Changing a nanobody against a DUF167 domain-containing protein

The surface to be covered consists of a short strand, a helix and nearby loops on a DUF167 domain-containing protein from the Parcubacteria group. Every structure and binding outcome here is computed, not measured.

Target: MKEYRIKVLAEQKRESVERARDGRLLVSVNAKRVEGRANERARGLVAEFLSVPVCDVSIVRGHNLPTKTIRVRTA

Starting nanobody: QVQLVESGGGLVQAGGSLRLSCAASGYTSSILAIGWFRQAPGKEREGVAAMLWRSGVELYADSVKGRFTISRDKGKNTVYLQMDSLKPEDTATYYCAAKVRTGSGRYVEHWGQGTQVTVSS

Predicted complex (target, then binder):
């Protein structure tokens, strides 16, 4: 299990994932800022960035905040 | 099973441009990402740019942002690296690499043989 701090920016024209120097993932999504939609798209991009199945990526803290903690199930 | 063929390297003056190509062939339906790494003599290999295959998200090292552009022809499983405003410190062997999913959620990396890029001042 590994945890990441991420910051999610919703409603962006371009989607991106960047690793900041402090270890956070900066995730821009083209999804509306409605509960659940931006979070689901962010999970998908993070999963692809880390090369893991999306079902192994969960938000464990900060569901309603731009800065969230995710947990990644590792094998 | 996946084979990567690089092309486009060469000698160029500072400020010039080159375009690298990487064509993937074989069992390509499981490609997760294709990208470029480089290694200069005496230095560690570093990532340059990559493309996440499903989303098309482009990733860049800070040292090349604004100068290098990764793109793809998804129909041919080919990625390109357009390198503009080249500097002598970009001199390196450039490697194409692909992450390819195996069974059970793991992946393997496939690497090309590398192409030399030399930037003279």
């Amino acid at each position: 299990m590994k945890e990441y701090r991420i910051k999610v920016l919703a409603e962006q024209k371009r989607e991106s994932v960047e690793r900041a120097r402090d270890g956070r993932l900066l995730v821009s999504v083209n999804a509306k800022r409605v509960e659940g939609r931006a979070n689901e798209r962010a999970r998908g991009l993070v999963a692809e960035f880390l090369s893991v199945p999306v079902c192994d990526v969960s938000i464990v803290r900060g569901h309603n905040l731009p800065t969230k903690t995710i947990r990644v199930r590792t094998a | 099973q996946v084979q990567l063929v690089e092309s486009g390297g060469g000698l160029v003056q500072a400020g010039g441009s080159l375009r690298l190509s990487c064509a993937a062939s074989g069992y390509t339906s499981s490609i997760l990402a294709i990208g470029w790494f480089r290694q200069a003599p005496g230095k560690e290999r570093e990532g340059v740019a990559a493309m996440l295959w499903r989303s098309g998200v482009e990733l860049y090292a800070d040292s090349v942002k604004g100068r290098f552009t990764i793109s793809r022809d998804k129909g041919k499983n080919t990625v390109y690296l357009q390198m503009d405003s080249l500097k002598p410190e970009d001199t390196a062997t450039y490697y194409c690499a692909a992450k390819v999913r195996t069974g059970s959620g793991r992946y393997v990396e496939h690497w090309g043989q590398g192409t030399q890029v030399t930037v003279s001042s």

Numbering is sequential along each chain, rather than by an antibody scheme. Each mutant is compared with the parent sequence, the best design so far. The first parent is the starting nanobody, which has no reliable modelled position on the target.

1. With L52E/L59F/Y107Q, is the binder predicted to hold the target more firmly? Result: No, less firmly. The changes add a negative charge and an aromatic ring to the binder's CDR2 loop and remove a ring from CDR3. Neither design docks convincingly, so contacts cannot explain the drop.

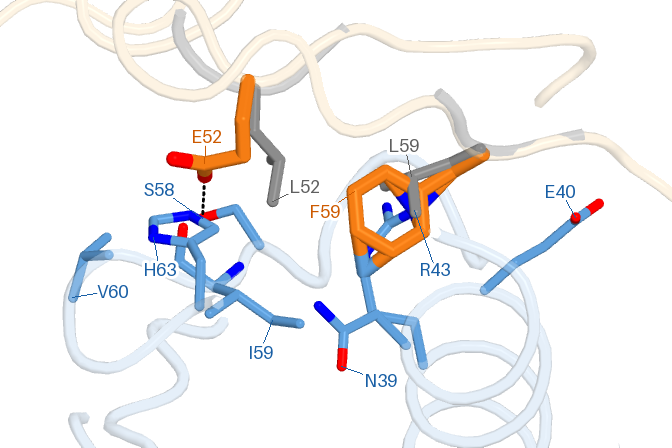
L52E and L59F near target Arg43, Val60 and His63, parent overlaid on the mutant's pose, with old side chains gray, new ones orange and target residues blue. Throughout, dashed lines are the polar contacts of just the one model drawn; the description keeps to bonds found in a majority of the models.

2. Does E58F/T102D represent a predicted improvement in binding? Result: No, a regression. CDR2 trades an acid for a ring while CDR3 gains an acid. The placement remains uncertain, and the parent sequence stays.

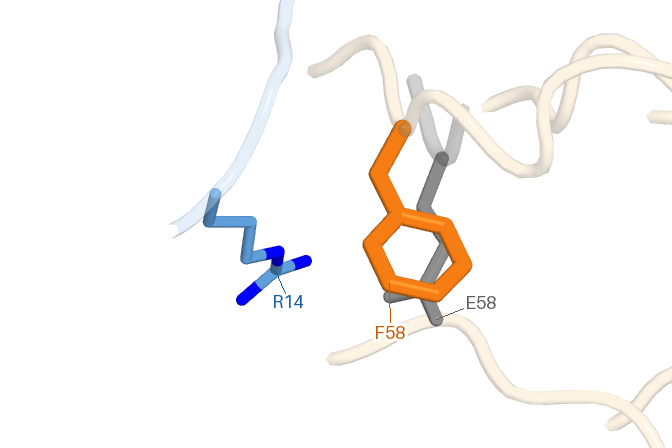
E58F beside target Arg14.

3. Is V57L/K99Q/Y107H expected to strengthen binding? Result: No, it probably weakens it. A hydrophobic CDR2 side chain grows, and CDR3 loses a positive charge and swaps one ring for another. No dependable interface emerges.

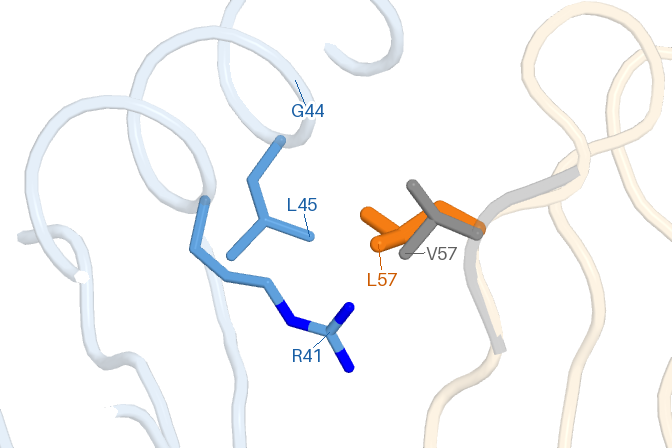
V57L near target Arg41, Gly44 and Leu45, parent overlaid on the mutant's pose.

4. What is the modelled outcome of L52Y/W53M/L59F? Result: Impaired binding. Two CDR2 leucines become aromatic, and a flexible methionine replaces tryptophan. Without a settled position, the loss has no structural explanation.

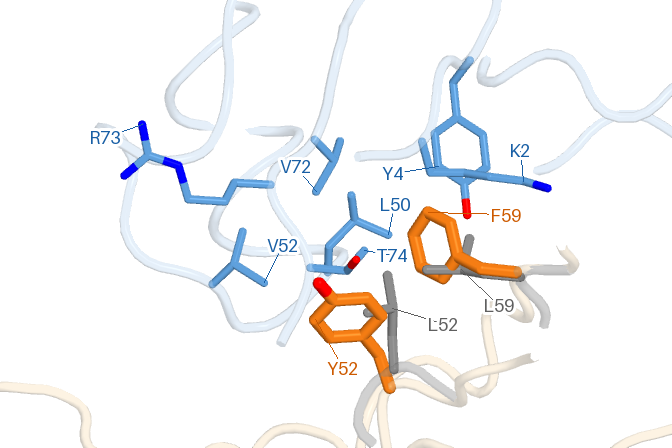
L52Y and L59F near target Tyr4, Leu50 and Val72, parent overlaid on the mutant's pose.

5. Would V57F/K99R give a firmer predicted hold? Result: No, a looser one. Phenylalanine adds bulk to CDR2, and arginine keeps the CDR3 charge while offering more hydrogen-bond donors. No contact can be trusted.

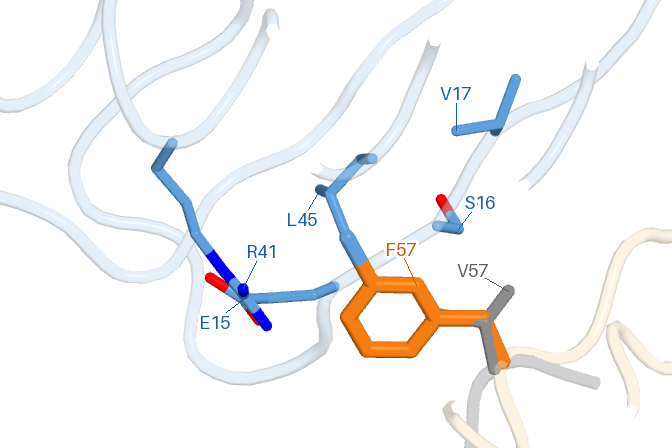
V57F near target Glu15, Ser16 and Leu45.

6. Is S55D/L59I an improvement in computed binding? Result: No, a step back. CDR2 gains a negative charge and a side chain that branches closer to the backbone, but still finds no definite site.

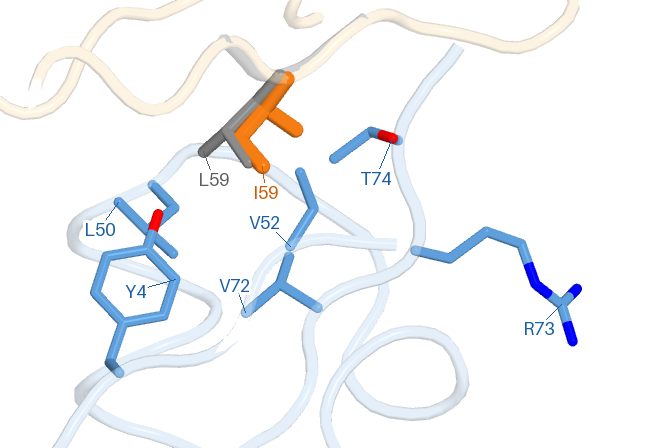
L59I near target Tyr4, Leu50 and Val72, parent overlaid on the mutant's pose.

7. Is V57P/L59I likely to strengthen modelled binding? Result: No, it probably weakens it. Proline restricts the CDR2 backbone and removes a hydrogen-bond donor, though the docking is too doubtful to show whether that matters.

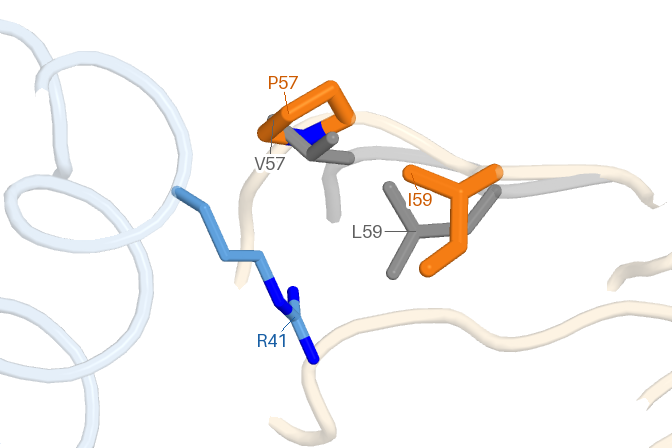
V57P and L59I near target Arg41, parent overlaid on the mutant's pose.

8. How is L32I/W53F predicted to affect binding? Result: It impairs binding. These conservative changes keep CDR1 and CDR2 hydrophobic, and the binder's position stays unresolved.

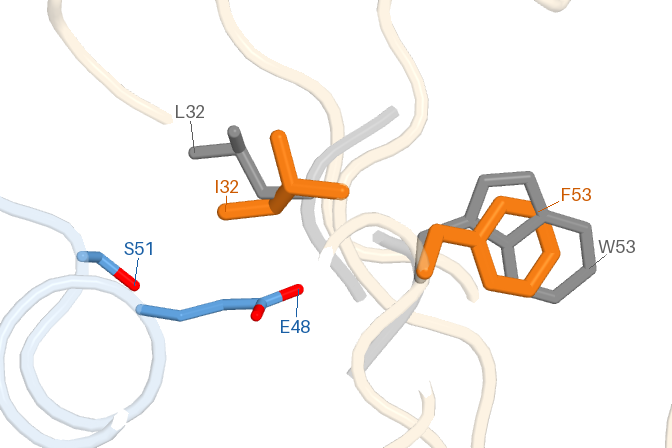
L32I and W53F near target Glu48 and Ser51.

9. With L32N/K99R, is a firmer grip expected? Result: No, a weaker one. CDR1 becomes more polar and CDR3 stays basic, with no credible contacts to interpret. The starting nanobody remains the parent sequence.

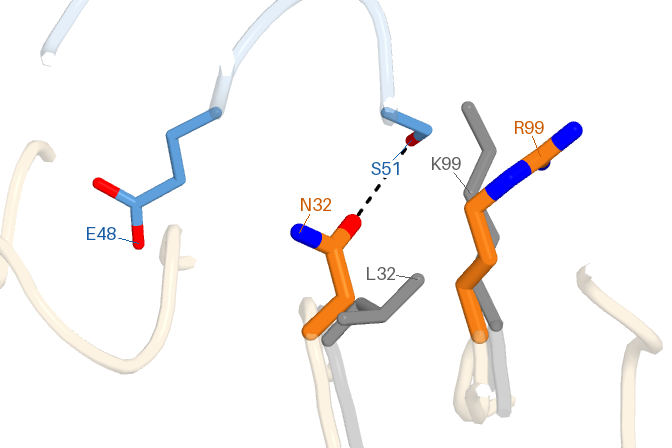
K99R and L32N near target Glu48 and Ser51.

10. Does R54K/K99R improve predicted binding? Result: Yes, an improvement, and it becomes the parent sequence. The binder now has a credible position. Its Lys54, in CDR2, hydrogen-bonds through the backbone to Glu48 on the target helix, while its Arg99, in CDR3, hydrogen-bonds to target Ser51 just beyond. Arginine's long reach and multiple donors plausibly suit that site. However, K99R also appears in unsuccessful mutants 5 and 9, and R54K is never tested alone, so the credit belongs to the pair.

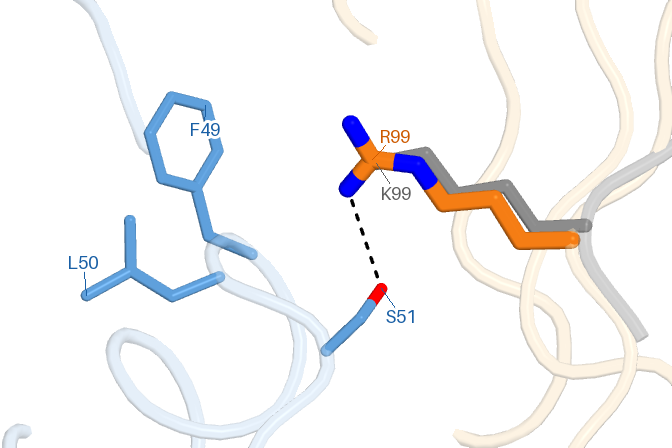
K99R beside target Phe49, Leu50 and Ser51.

11. Is A33M/V57A/E58F expected to strengthen binding? Result: Yes, likely, and all three changes carry forward. Binder Glu58 only grazes target Arg14, whereas Phe58 lies against Arg14, Glu15 and Ser16 and forms backbone-to-backbone hydrogen bonds with Glu15 and Val17. A flat ring can rest on the carbon portions of such polar side chains. Binder Val57 contacts target Glu15 and Ser16; the smaller Ala57 contacts Glu15 and Leu45, bridging strand and helix. In CDR1, Met33 brushes target Phe49, where Ala33 has no lasting contact. Binder Arg99 also gains a hydrogen bond to the Phe49 backbone. No change is isolated, and E58F in mutant 2 shows that the ring does not guarantee a gain.

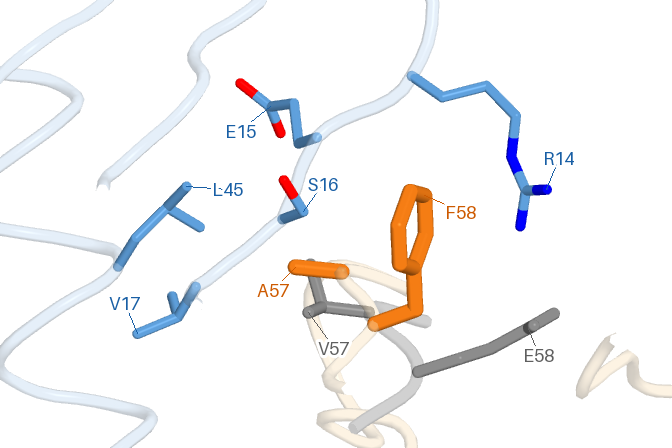
E58F and V57A against target Arg14 to Val17 and Leu45.

12. What is the computed outcome of A57V/F58E/R99K? Result: Impaired binding, so the parent sequence stays. Binder Val57 touches target Ser16 instead of Leu45. Glu58 forms a salt bridge with target Arg14 but loses the ring's packing and the backbone pairing. Lys99 merely skims target Ser51, giving up both of arginine's hydrogen bonds. One salt bridge apparently cannot repay these combined losses.

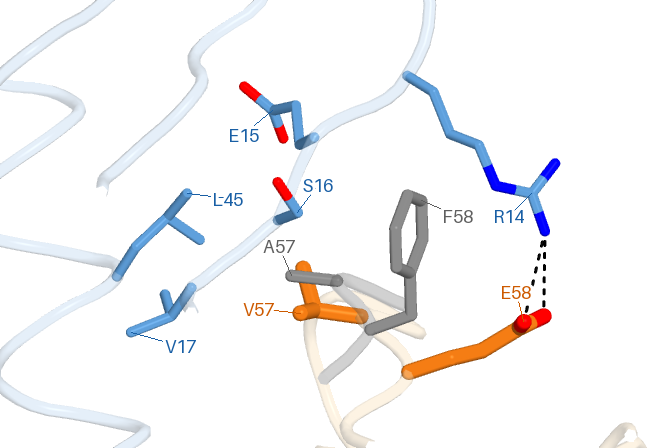
F58E and A57V against target Arg14 to Val17 and Leu45.

13. Would F58A/Y107L be predicted to hold the target more firmly? Result: No, less firmly, and it is dropped. Binder Ala58 keeps the backbone bonds to target Glu15 and Val17 but loses the packing along Arg14 to Ser16. In CDR3, Leu107 rests on target Ser51 as tyrosine does, and Arg101 gains a hydrogen bond to the Ser51 backbone. The missing ring is the likelier cost, suggesting that backbone pairing alone does not replace it.

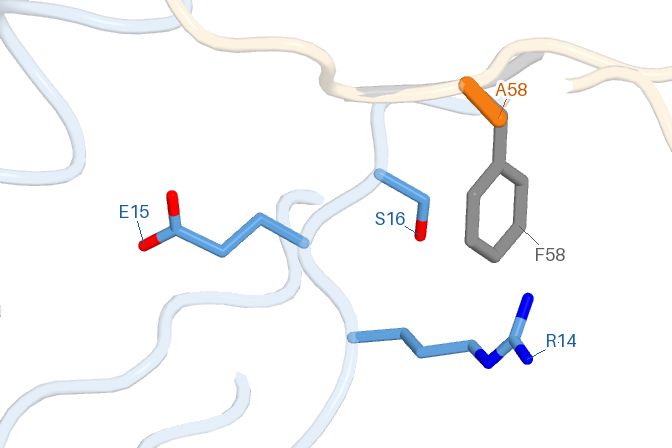
F58A beside target Arg14, Glu15 and Ser16.

14. Does L59A/Y107L represent a predicted improvement? Result: Yes, and it becomes the parent sequence. Binder Leu59 leans on target Phe49, whereas Ala59 sits against Glu18 on the strand. Binder Ala57 adds contact with target Ser16, and the backbone of framework Tyr60 hydrogen-bonds to Glu18. Less bulk may let CDR2 lie closer along the strand. As in mutant 13, binder Leu107 keeps the contact with target Ser51 and Arg101 bonds to that residue's backbone. Since both mutants share Y107L, their opposite outcomes point toward keeping Phe58 and shrinking residue 59.

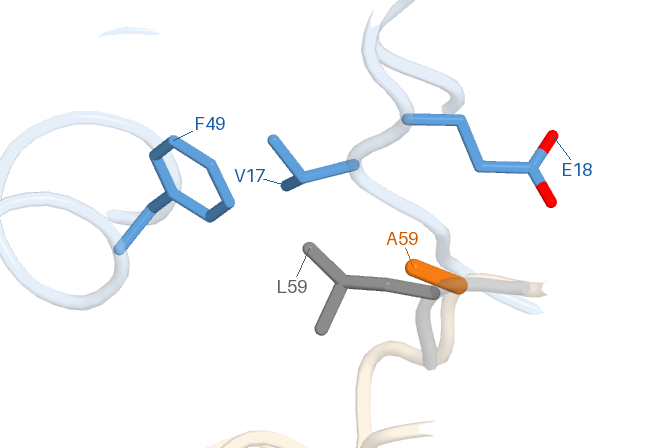
L59A among target Val17, Glu18 and Phe49.

15. Is S55D/F58S likely to strengthen modelled binding? Result: No, it probably weakens it greatly, and it is discarded. In the parent sequence, binder Ser55 hydrogen-bonds to target Glu48 through both backbone and side chain. Aspartate would put one negative charge beside another, while Ser58 lacks the ring that covers target Arg14 to Ser16. Either could explain why the mutant no longer docks reliably.

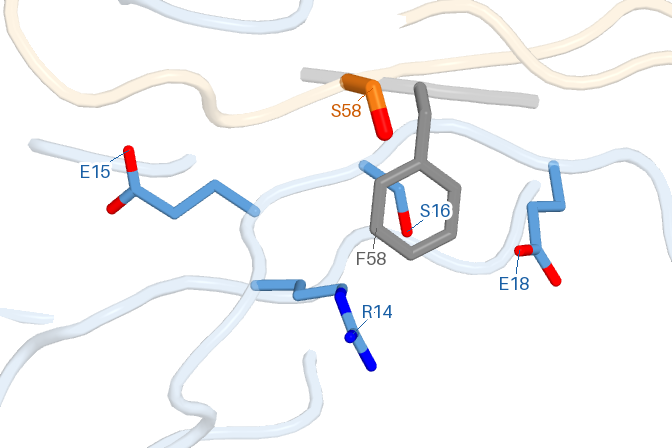
F58S near target Arg14, Glu15, Ser16 and Glu18.

16. What outcome is predicted for S55Y/R101S? Result: Severely impaired binding, leaving the parent sequence unchanged. Binder Tyr55 retains a hydroxyl but may be too large for serine's place beside target Glu48. Binder Ser101 is probably too short to copy arginine's bond to the target Ser51 backbone. The mutant has no trustworthy position, so both explanations are inferences.

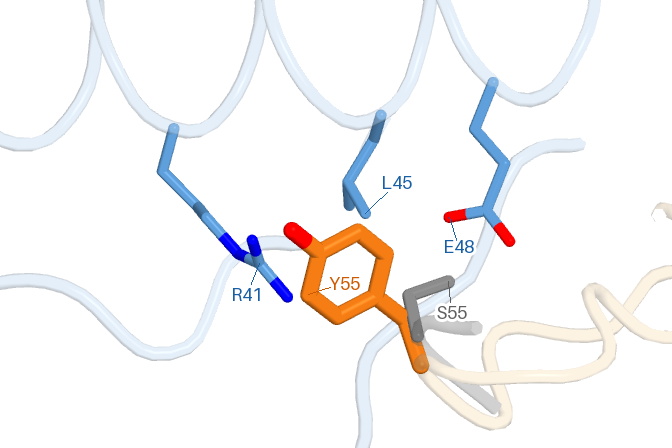
S55Y near target Arg41, Leu45 and Glu48, mutant overlaid on the parent's pose.

17. With L52F/F58E, is the binder expected to grip more firmly? Result: No, far less firmly, and neither change is kept. Binder Phe52 retains leucine's contacts with target Glu48 and Phe49 and adds Val17, but binder Ala57 loses target Ser16 and Leu45. The larger side chain may prop the loop away. Binder Glu58 keeps the backbone pairing, yet again exchanges the ring's packing for a salt bridge with target Arg14.

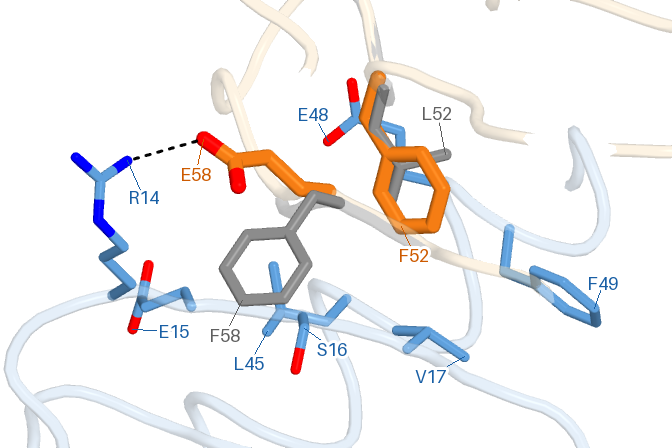
F58E and L52F against target Arg14 to Val17, Leu45, Glu48 and Phe49.

18. Is L52Y/A59L an improvement in computed binding? Result: No, a large regression. In the parent sequence, binder Leu52 fits against target Glu48 and Phe49, and Ala59 against Glu18. With both enlarged, the binder loses its defined position. Crowding is plausible: an earlier parent accommodates Leu59, but here it comes with a bulky Tyr52.

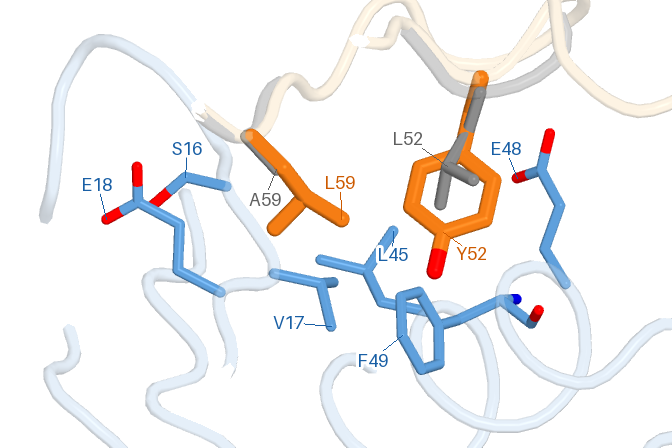
L52Y and A59L near target Val17, Glu18, Glu48 and Phe49, mutant overlaid on the parent's pose.

The best design is mutant 14, carrying A33M/R54K/V57A/E58F/L59A/K99R/Y107L. It is predicted to bind far better than the starting nanobody, with moderate confidence in its interface.

Final nanobody: QVQLVESGGGLVQAGGSLRLSCAASGYTSSILMIGWFRQAPGKEREGVAAMLWKSGAFAYADSVKGRFTISRDKGKNTVYLQMDSLKPEDTATYYCAARVRTGSGRLVEHWGQGTQVTVSS

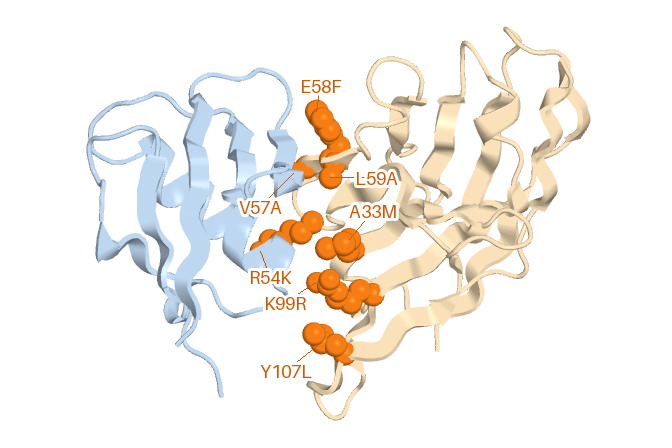
The whole final complex, target pale blue and binder pale orange, with side chains that differ from the start as orange spheres.

For this target, the predictions favor a CDR2 that spans strand and helix. Along the target strand, they favor an aromatic binder Phe58 covering Arg14 to Ser16, flanked by small Ala57 and Ala59. Backbone pairing with target Glu15 and Val17 supports this stretch, and target Glu18 meets the binder's framework through the Tyr60 backbone and a Lys65 salt bridge.

On the helix, they favor a medium-sized hydrophobic binder Leu52 against target Glu48 and Phe49, and a small hydrogen-bonding Ser55, whose backbone joins those of Trp53 and Lys54 in bonding to Glu48. Around target Ser51, they favor long hydrogen-bond donors, binder Arg99 and Arg101, with Leu107 packed alongside.

The predictions disfavor rings at binder position 52, acid or bulk at 55, added bulk at 57 or 59, loss of the ring at 58, and shorter side chains at 99 or 101. All these preferences are inferred from changes made in combination.